# Redesigning a nanobody against a DUF7793 domain-containing protein from Aequorivita

Target sequence: MERVLETEFCKFWTDGDILYIIYKPIEYLDIDIAKNIVSSRLRFQQGRKQVIFCDTRGIMDSSKIARDYLALEGSILTQKIAIFDDRKFATVMLKYYLFRNVPIVPTAIFTNRDDAITFLRIN

Starting nanobody (VHH), numbered sequentially like the target: QVQLVESGGGLVQSGDSLRLSCTASGRSISDDWVGWYRQAPGKRRELVADIIGNRAFDYADSVKGRFTISRDNTKDTVYLQMNSLKPEDTAVYYCNAVDPEELREYWGKGTQVTVSS

All structures, and all judgments of whether a change helped, harmed or preserved binding, were computed rather than measured.

## 1. R55L

Introducing R55L into the binder's CDR2 kept its predicted affinity about the same. Arginine had packed against target F89 and M93, whereas leucine reached only F89. A nonpolar contact there may have been sufficient without the charge. The starting design remained the reference.

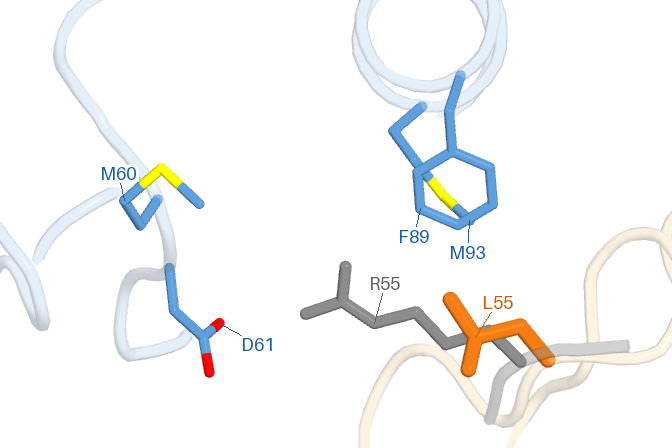
R55L near target M60, D61, F89 and M93, with the old side chain gray, the new one orange and target residues blue. The close-ups each come from a single predicted structure, whose polar contacts are dashed; only those that persist from model to model count as bonds in the text.

## 2. W33T

Compared with the reference, the CDR1 variant W33T was predicted to bind worse. Tryptophan had rested against target K95, Y96 and F99, and the variant could not be placed reliably. A short, polar threonine may have left that patch uncovered with nothing to compensate. The replacement was dropped.

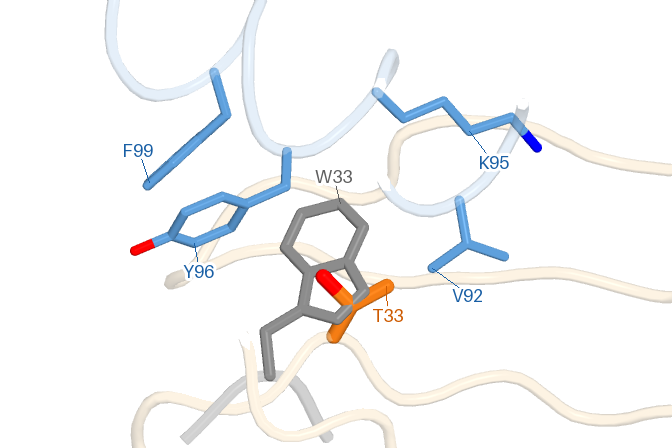
W33T with target V92, K95, Y96 and F99.

## 3. W33F, R55F, D58W and L103I

Swapped into the reference, W33F, R55F, D58W and L103I severely impaired predicted binding. No dependable binding geometry emerged. D58W removed the CDR2 acid that had paired with target R67 and touched K64, a plausible cost, but the other replacements also altered contacting residues and could have shared the blame. None was kept.

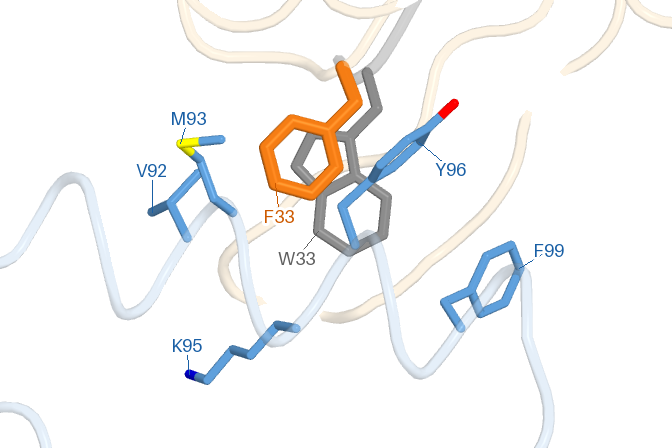
W33F with target V92, M93, K95, Y96 and F99.

## 4. N96Y

N96Y, in the binder's CDR3, disfavored binding in the prediction and was discarded. Asparagine had formed a hydrogen bond to target R100. The variant's position on the target was uncertain, but tyrosine was probably too bulky to reproduce that compact polar contact.

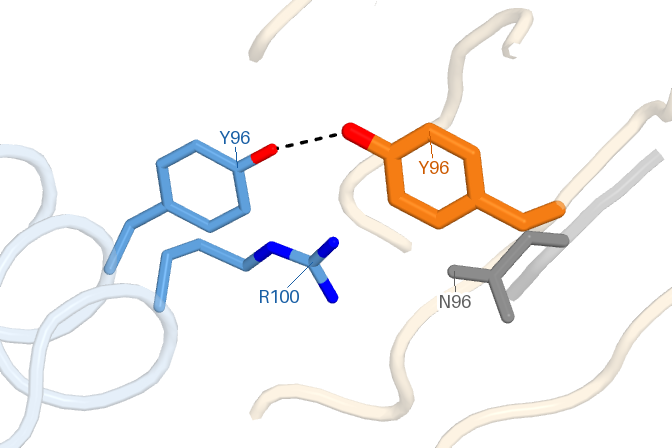
Binder N96Y with target Y96 and R100.

## 5. W33L and L103I

Together, W33L and L103I left predicted affinity essentially unchanged. The nanobody, however, sat differently. L33 lay against target V92 and Y96, with a backbone hydrogen bond to Y96, while CDR3 position 103 moved from target F99 to F89. The new contacts apparently only offset the old, and the reference stood.

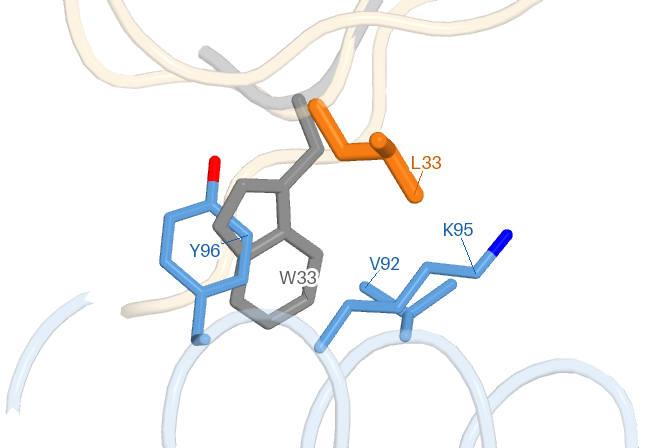
W33L with target V92, K95 and Y96, the old binder laid onto the new pose.

## 6. I52R, F57L, D58E and L103Y

Introducing I52R, F57L, D58E and L103Y lowered predicted affinity sharply, and the set was rejected. Binder I52 and F57, both in CDR2, had covered target M93 and Y96. Adding a charge and removing a ring could have spoiled that nonpolar packing, although no trustworthy model showed which replacement mattered.

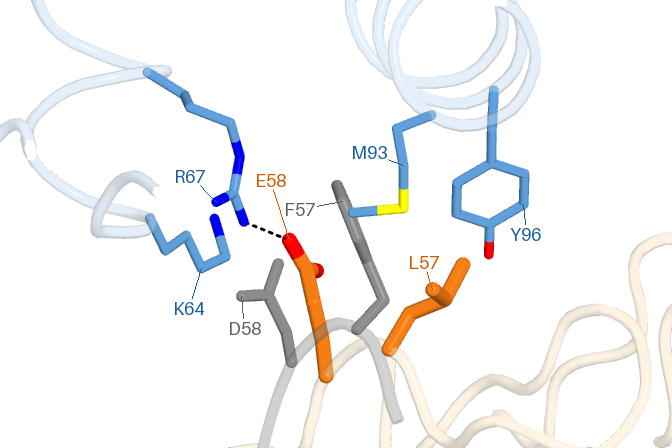
F57L and D58E with target K64, R67, M93 and Y96.

## 7. F57E and N96W

The variant carrying F57E and N96W was predicted to bind far worse than the reference and was not kept. It found no convincing orientation. Glutamate replaced the ring that had touched target R67, M93 and Y96, while tryptophan, like tyrosine before it, put bulk where asparagine had bonded to target R100. Either could have been costly.

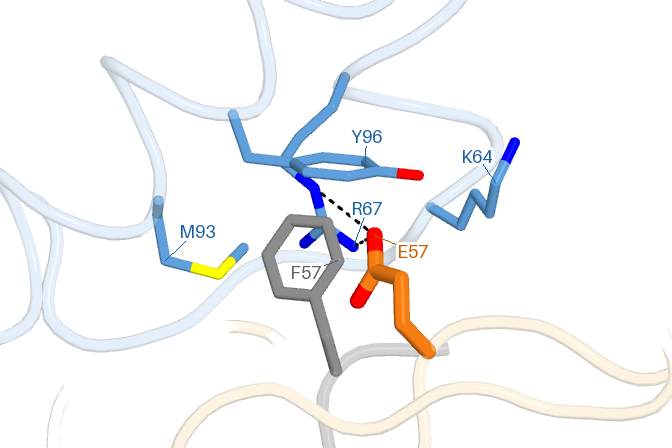
F57E with target K64, R67, M93 and Y96.

## 8. W33A and P100I

Swapped in together, W33A and P100I boosted predicted binding, and this design became the reference. Alanine retained only the contact with target Y96. In CDR3, position 100 traded proline's backbone hydrogen bond to target K95 for isoleucine packing against V92, K95 and Y96. Binder I52, V98 and E105 also gained contacts with target F89, Y96 and F99, respectively.

Isoleucine may have filled space vacated by tryptophan, compensation that W33T had lacked. Neither replacement was tested alone.

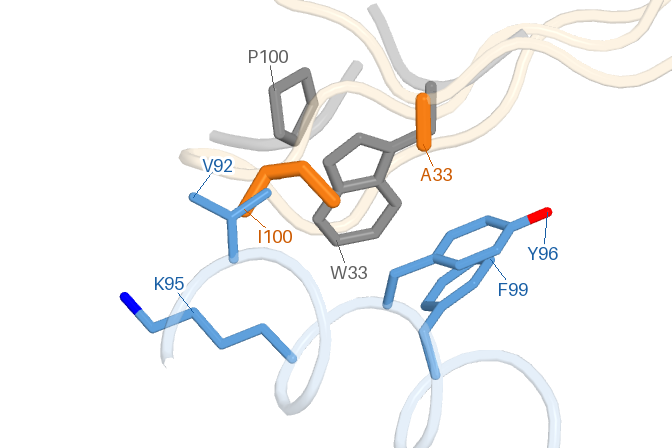
W33A and P100I with target V92, K95, Y96 and F99.

## 9. D58E

D58E had a neutral influence on predicted binding. Like aspartate, glutamate touched target K64 and formed a salt bridge with R67, suggesting that this site tolerated a longer acid. The reference kept D58.

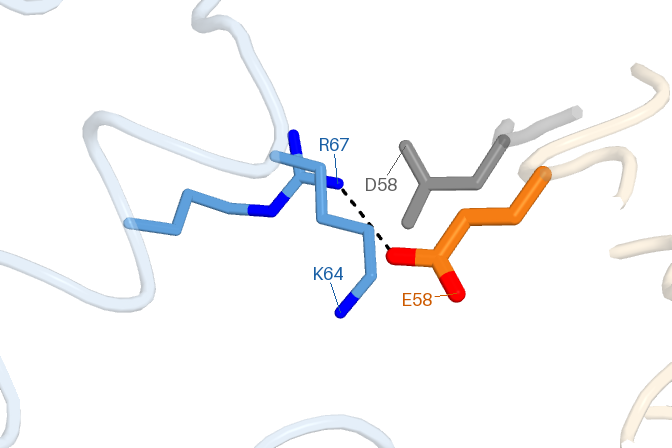
D58E with target K64 and R67.

## 10. R55G and F57Y

The CDR2 pair R55G and F57Y lowered predicted affinity and was set aside. In the reference, R55 paired with target D61 and lay against F89; glycine made no lasting contact. Tyrosine preserved F57's contacts with target R67 and M93 and added Y96. Losing the side chain at 55 seemed the likelier cause, though the new hydroxyl could not be ruled out.

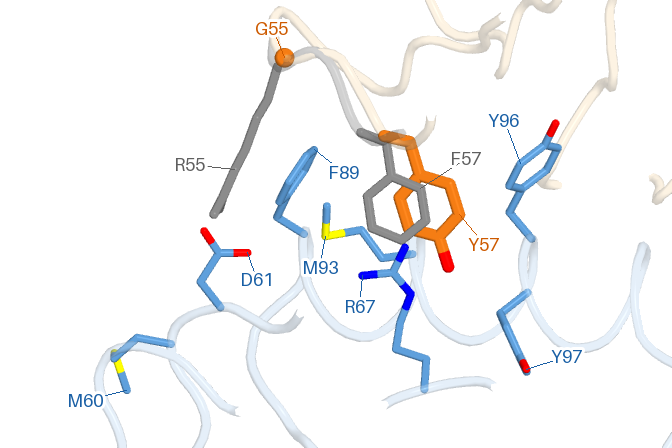
R55G and F57Y with target M60, D61, R67, F89, M93, Y96 and Y97.

## 11. A33L, I100P, E101S and L103R

Introducing A33L, I100P, E101S and L103R reduced predicted affinity, so the reference was retained. As in design 5, which also carried L33, the nanobody shifted, and leucine met target V92 and Y96. Proline kept only Y96 of isoleucine's partners, R103 left target F99 for a salt bridge with D61, and position 101 stayed unengaged. The new salt bridge apparently did not repay the lost packing.

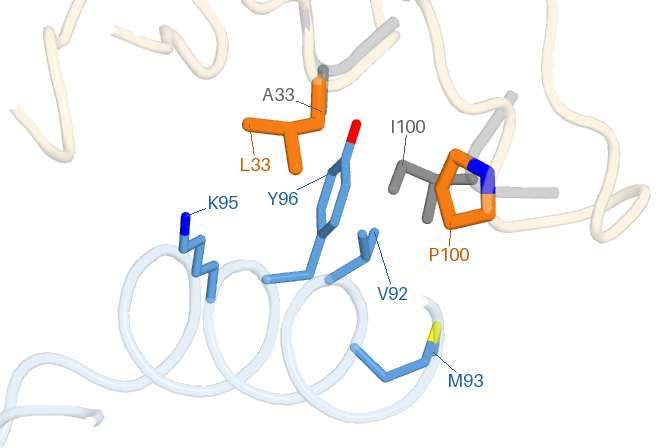
A33L and I100P with target V92, M93, K95 and Y96, the old binder laid onto the new pose.

## 12. D50Q

The CDR2 variant D50Q was predicted to bind better and became the reference. Both aspartate and glutamine packed against target Y96 and hydrogen-bonded to it. Binder framework residue L47 gained target K64, while F57 lost target R67 and I100 lost target Y96. These exchanges did not clearly explain the gain. A neutral amide may have been easier than a charged acid to bury beside the ring.

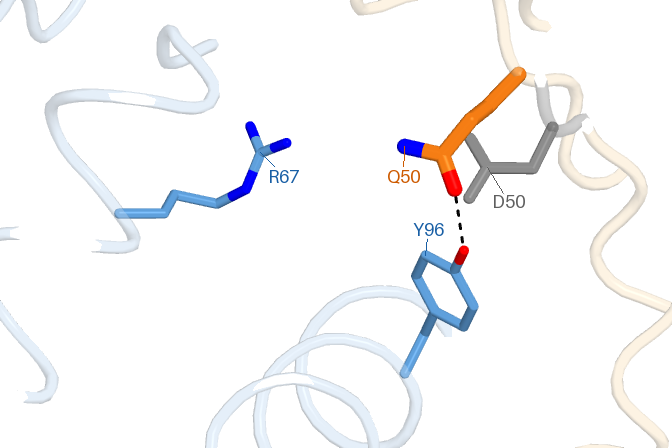
D50Q with target R67 and Y96.

## 13. R55Q and D58S

Placed in the reference, R55Q and D58S greatly weakened predicted binding and were abandoned. The complex could not be modelled with confidence. Serine could not replace aspartate's salt bridge to target R67, and polar glutamine may have suited target F89 poorly. Their separate effects remained unknown.

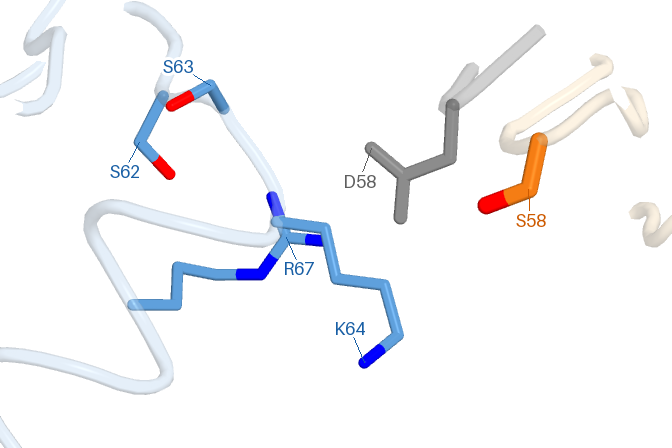
D58S with target S62, S63, K64 and R67.

## 14. I100T and L103Y

I100T and L103Y in CDR3 strongly disfavored binding in the prediction, and neither was carried forward. Yet threonine touched target V92, K95 and Y96, where isoleucine had by then touched only K95, and tyrosine retained F99. Binder Y37 gained a hydrogen bond to target Y96 and I52 reached V92, while L47 lost K64. The contacts did not account for so large a decline.

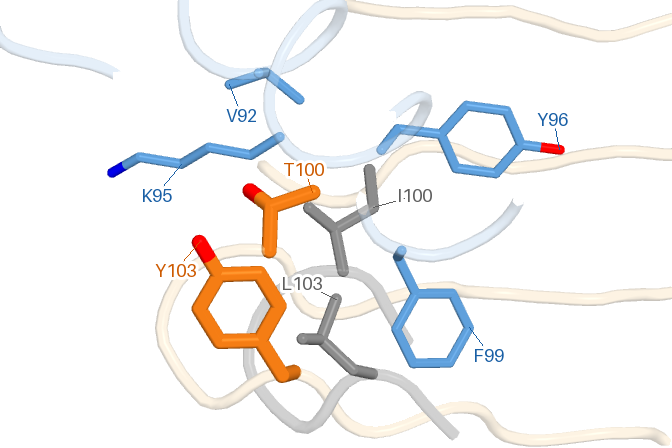
I100T and L103Y with target V92, K95, Y96 and F99.

## 15. R55W, N96D, I100L and E101D

Combined, R55W, N96D, I100L and E101D cut predicted affinity steeply and were rejected. W55 extended from target F89 to K88 and V92, binder A56 gained target M93, and D96 turned the hydrogen bond with target R100 into a salt bridge. However, L100 moved from target K95 to Y96, and D101 lost the salt bridge that E101 made to K95 in this reference. Releasing K95 may have outweighed the additions.

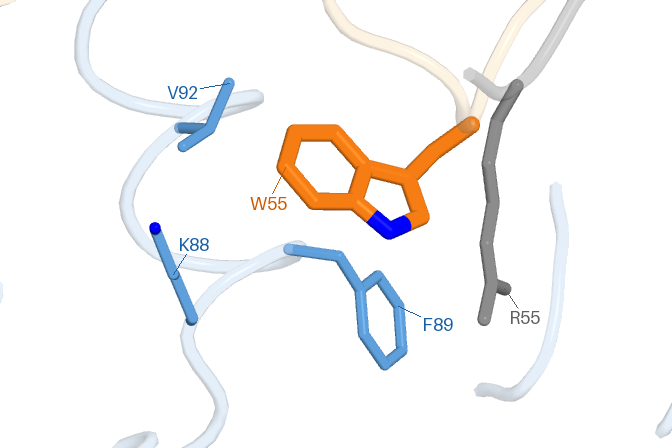
R55W with target K88, F89 and V92.

## 16. D58A and V98M

Introducing D58A and V98M caused a large fall in predicted affinity, leaving the reference unchanged. No reliable arrangement was found. Alanine again removed the acid facing target R67, while the longer methionine may have crowded the CDR3 site where valine had fitted against target Y96 and F99.

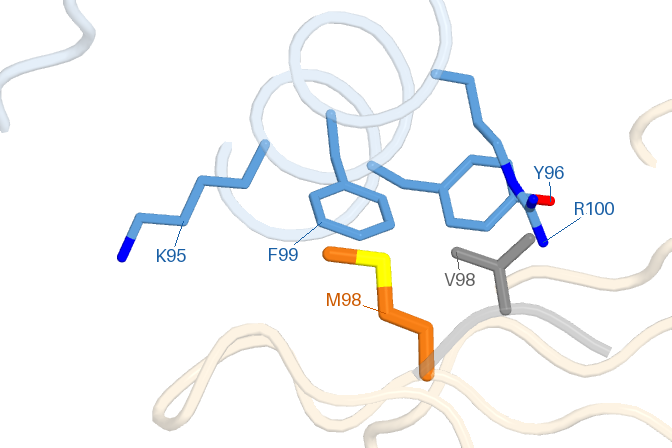
V98M with target K95, Y96, F99 and R100.

## 17. D31N, N54S, E101D and L103Q

The variant with D31N, N54S, E101D and L103Q was predicted to bind better than the reference, and all its replacements were kept. Positions 31 in CDR1 and 54 in CDR2 made no stable target contact before or after. Q103 still lay against target F99, and binder F57 regained target Y96. D101 preserved the salt bridge to target K95, so its loss in design 15 probably depended on the accompanying changes. The largely unchanged contacts singled out no cause for the gain.

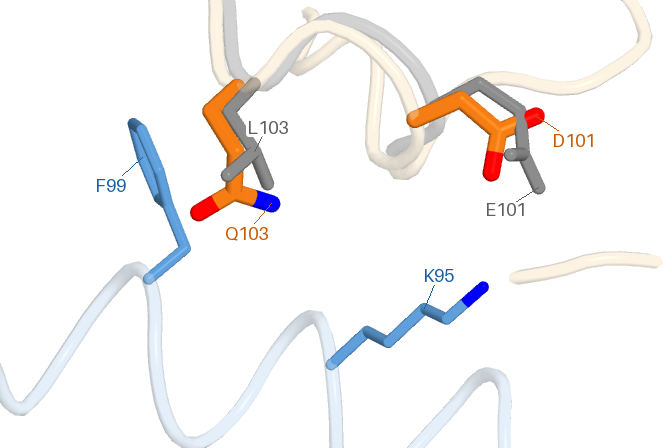
L103Q and E101D with target K95 and F99.

## The resulting nanobody

Design 17 was the best overall, with a confidently modelled interface and far better predicted binding than the start. It carried D31N, W33A, D50Q, N54S, P100I, E101D and L103Q.

Final sequence: QVQLVESGGGLVQSGDSLRLSCTASGRSISNDAVGWYRQAPGKRRELVAQIIGSRAFDYADSVKGRFTISRDNTKDTVYLQMNSLKPEDTAVYYCNAVDIDEQREYWGKGTQVTVSS

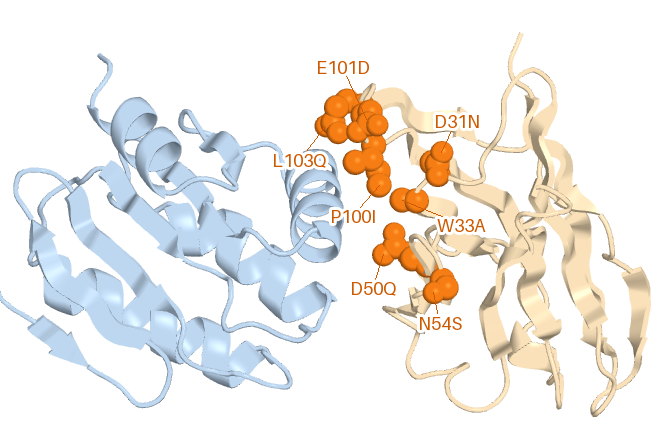
The final complex, with the target pale blue, the binder pale orange and side chains that differ from the start as orange spheres.

## What the target wanted from a binder

The predictions favored close packing on the helical target residues F89, M93, Y96 and F99, supplied largely by binder I52, F57 and V98. Target Y96 was central, and its hydrogen-bond partner at binder position 50 did better as glutamine than as aspartate. Small A33 paired with nonpolar I100 was preferred to the original tryptophan and proline.

Around that patch, the models favored acidic or polar partners for the target's positive charges. Either acid at binder 58 served target R67, an acid at 101 met K95, and binder Y37, N96 and E105 held target R100, although Y37 and E105 were never varied. Binder R55 reached target M60, D61 and F89, with leucine tolerated early on, and position 103 accommodated leucine or glutamine against F99.

The predictions argued against tyrosine at binder 96 and threonine alone at 33. Removing the acid at 58, losing the ring at 57 and placing tyrosine at 103 also looked risky, though each was seen only alongside other replacements. Extra contacts alone did not ensure better predicted binding.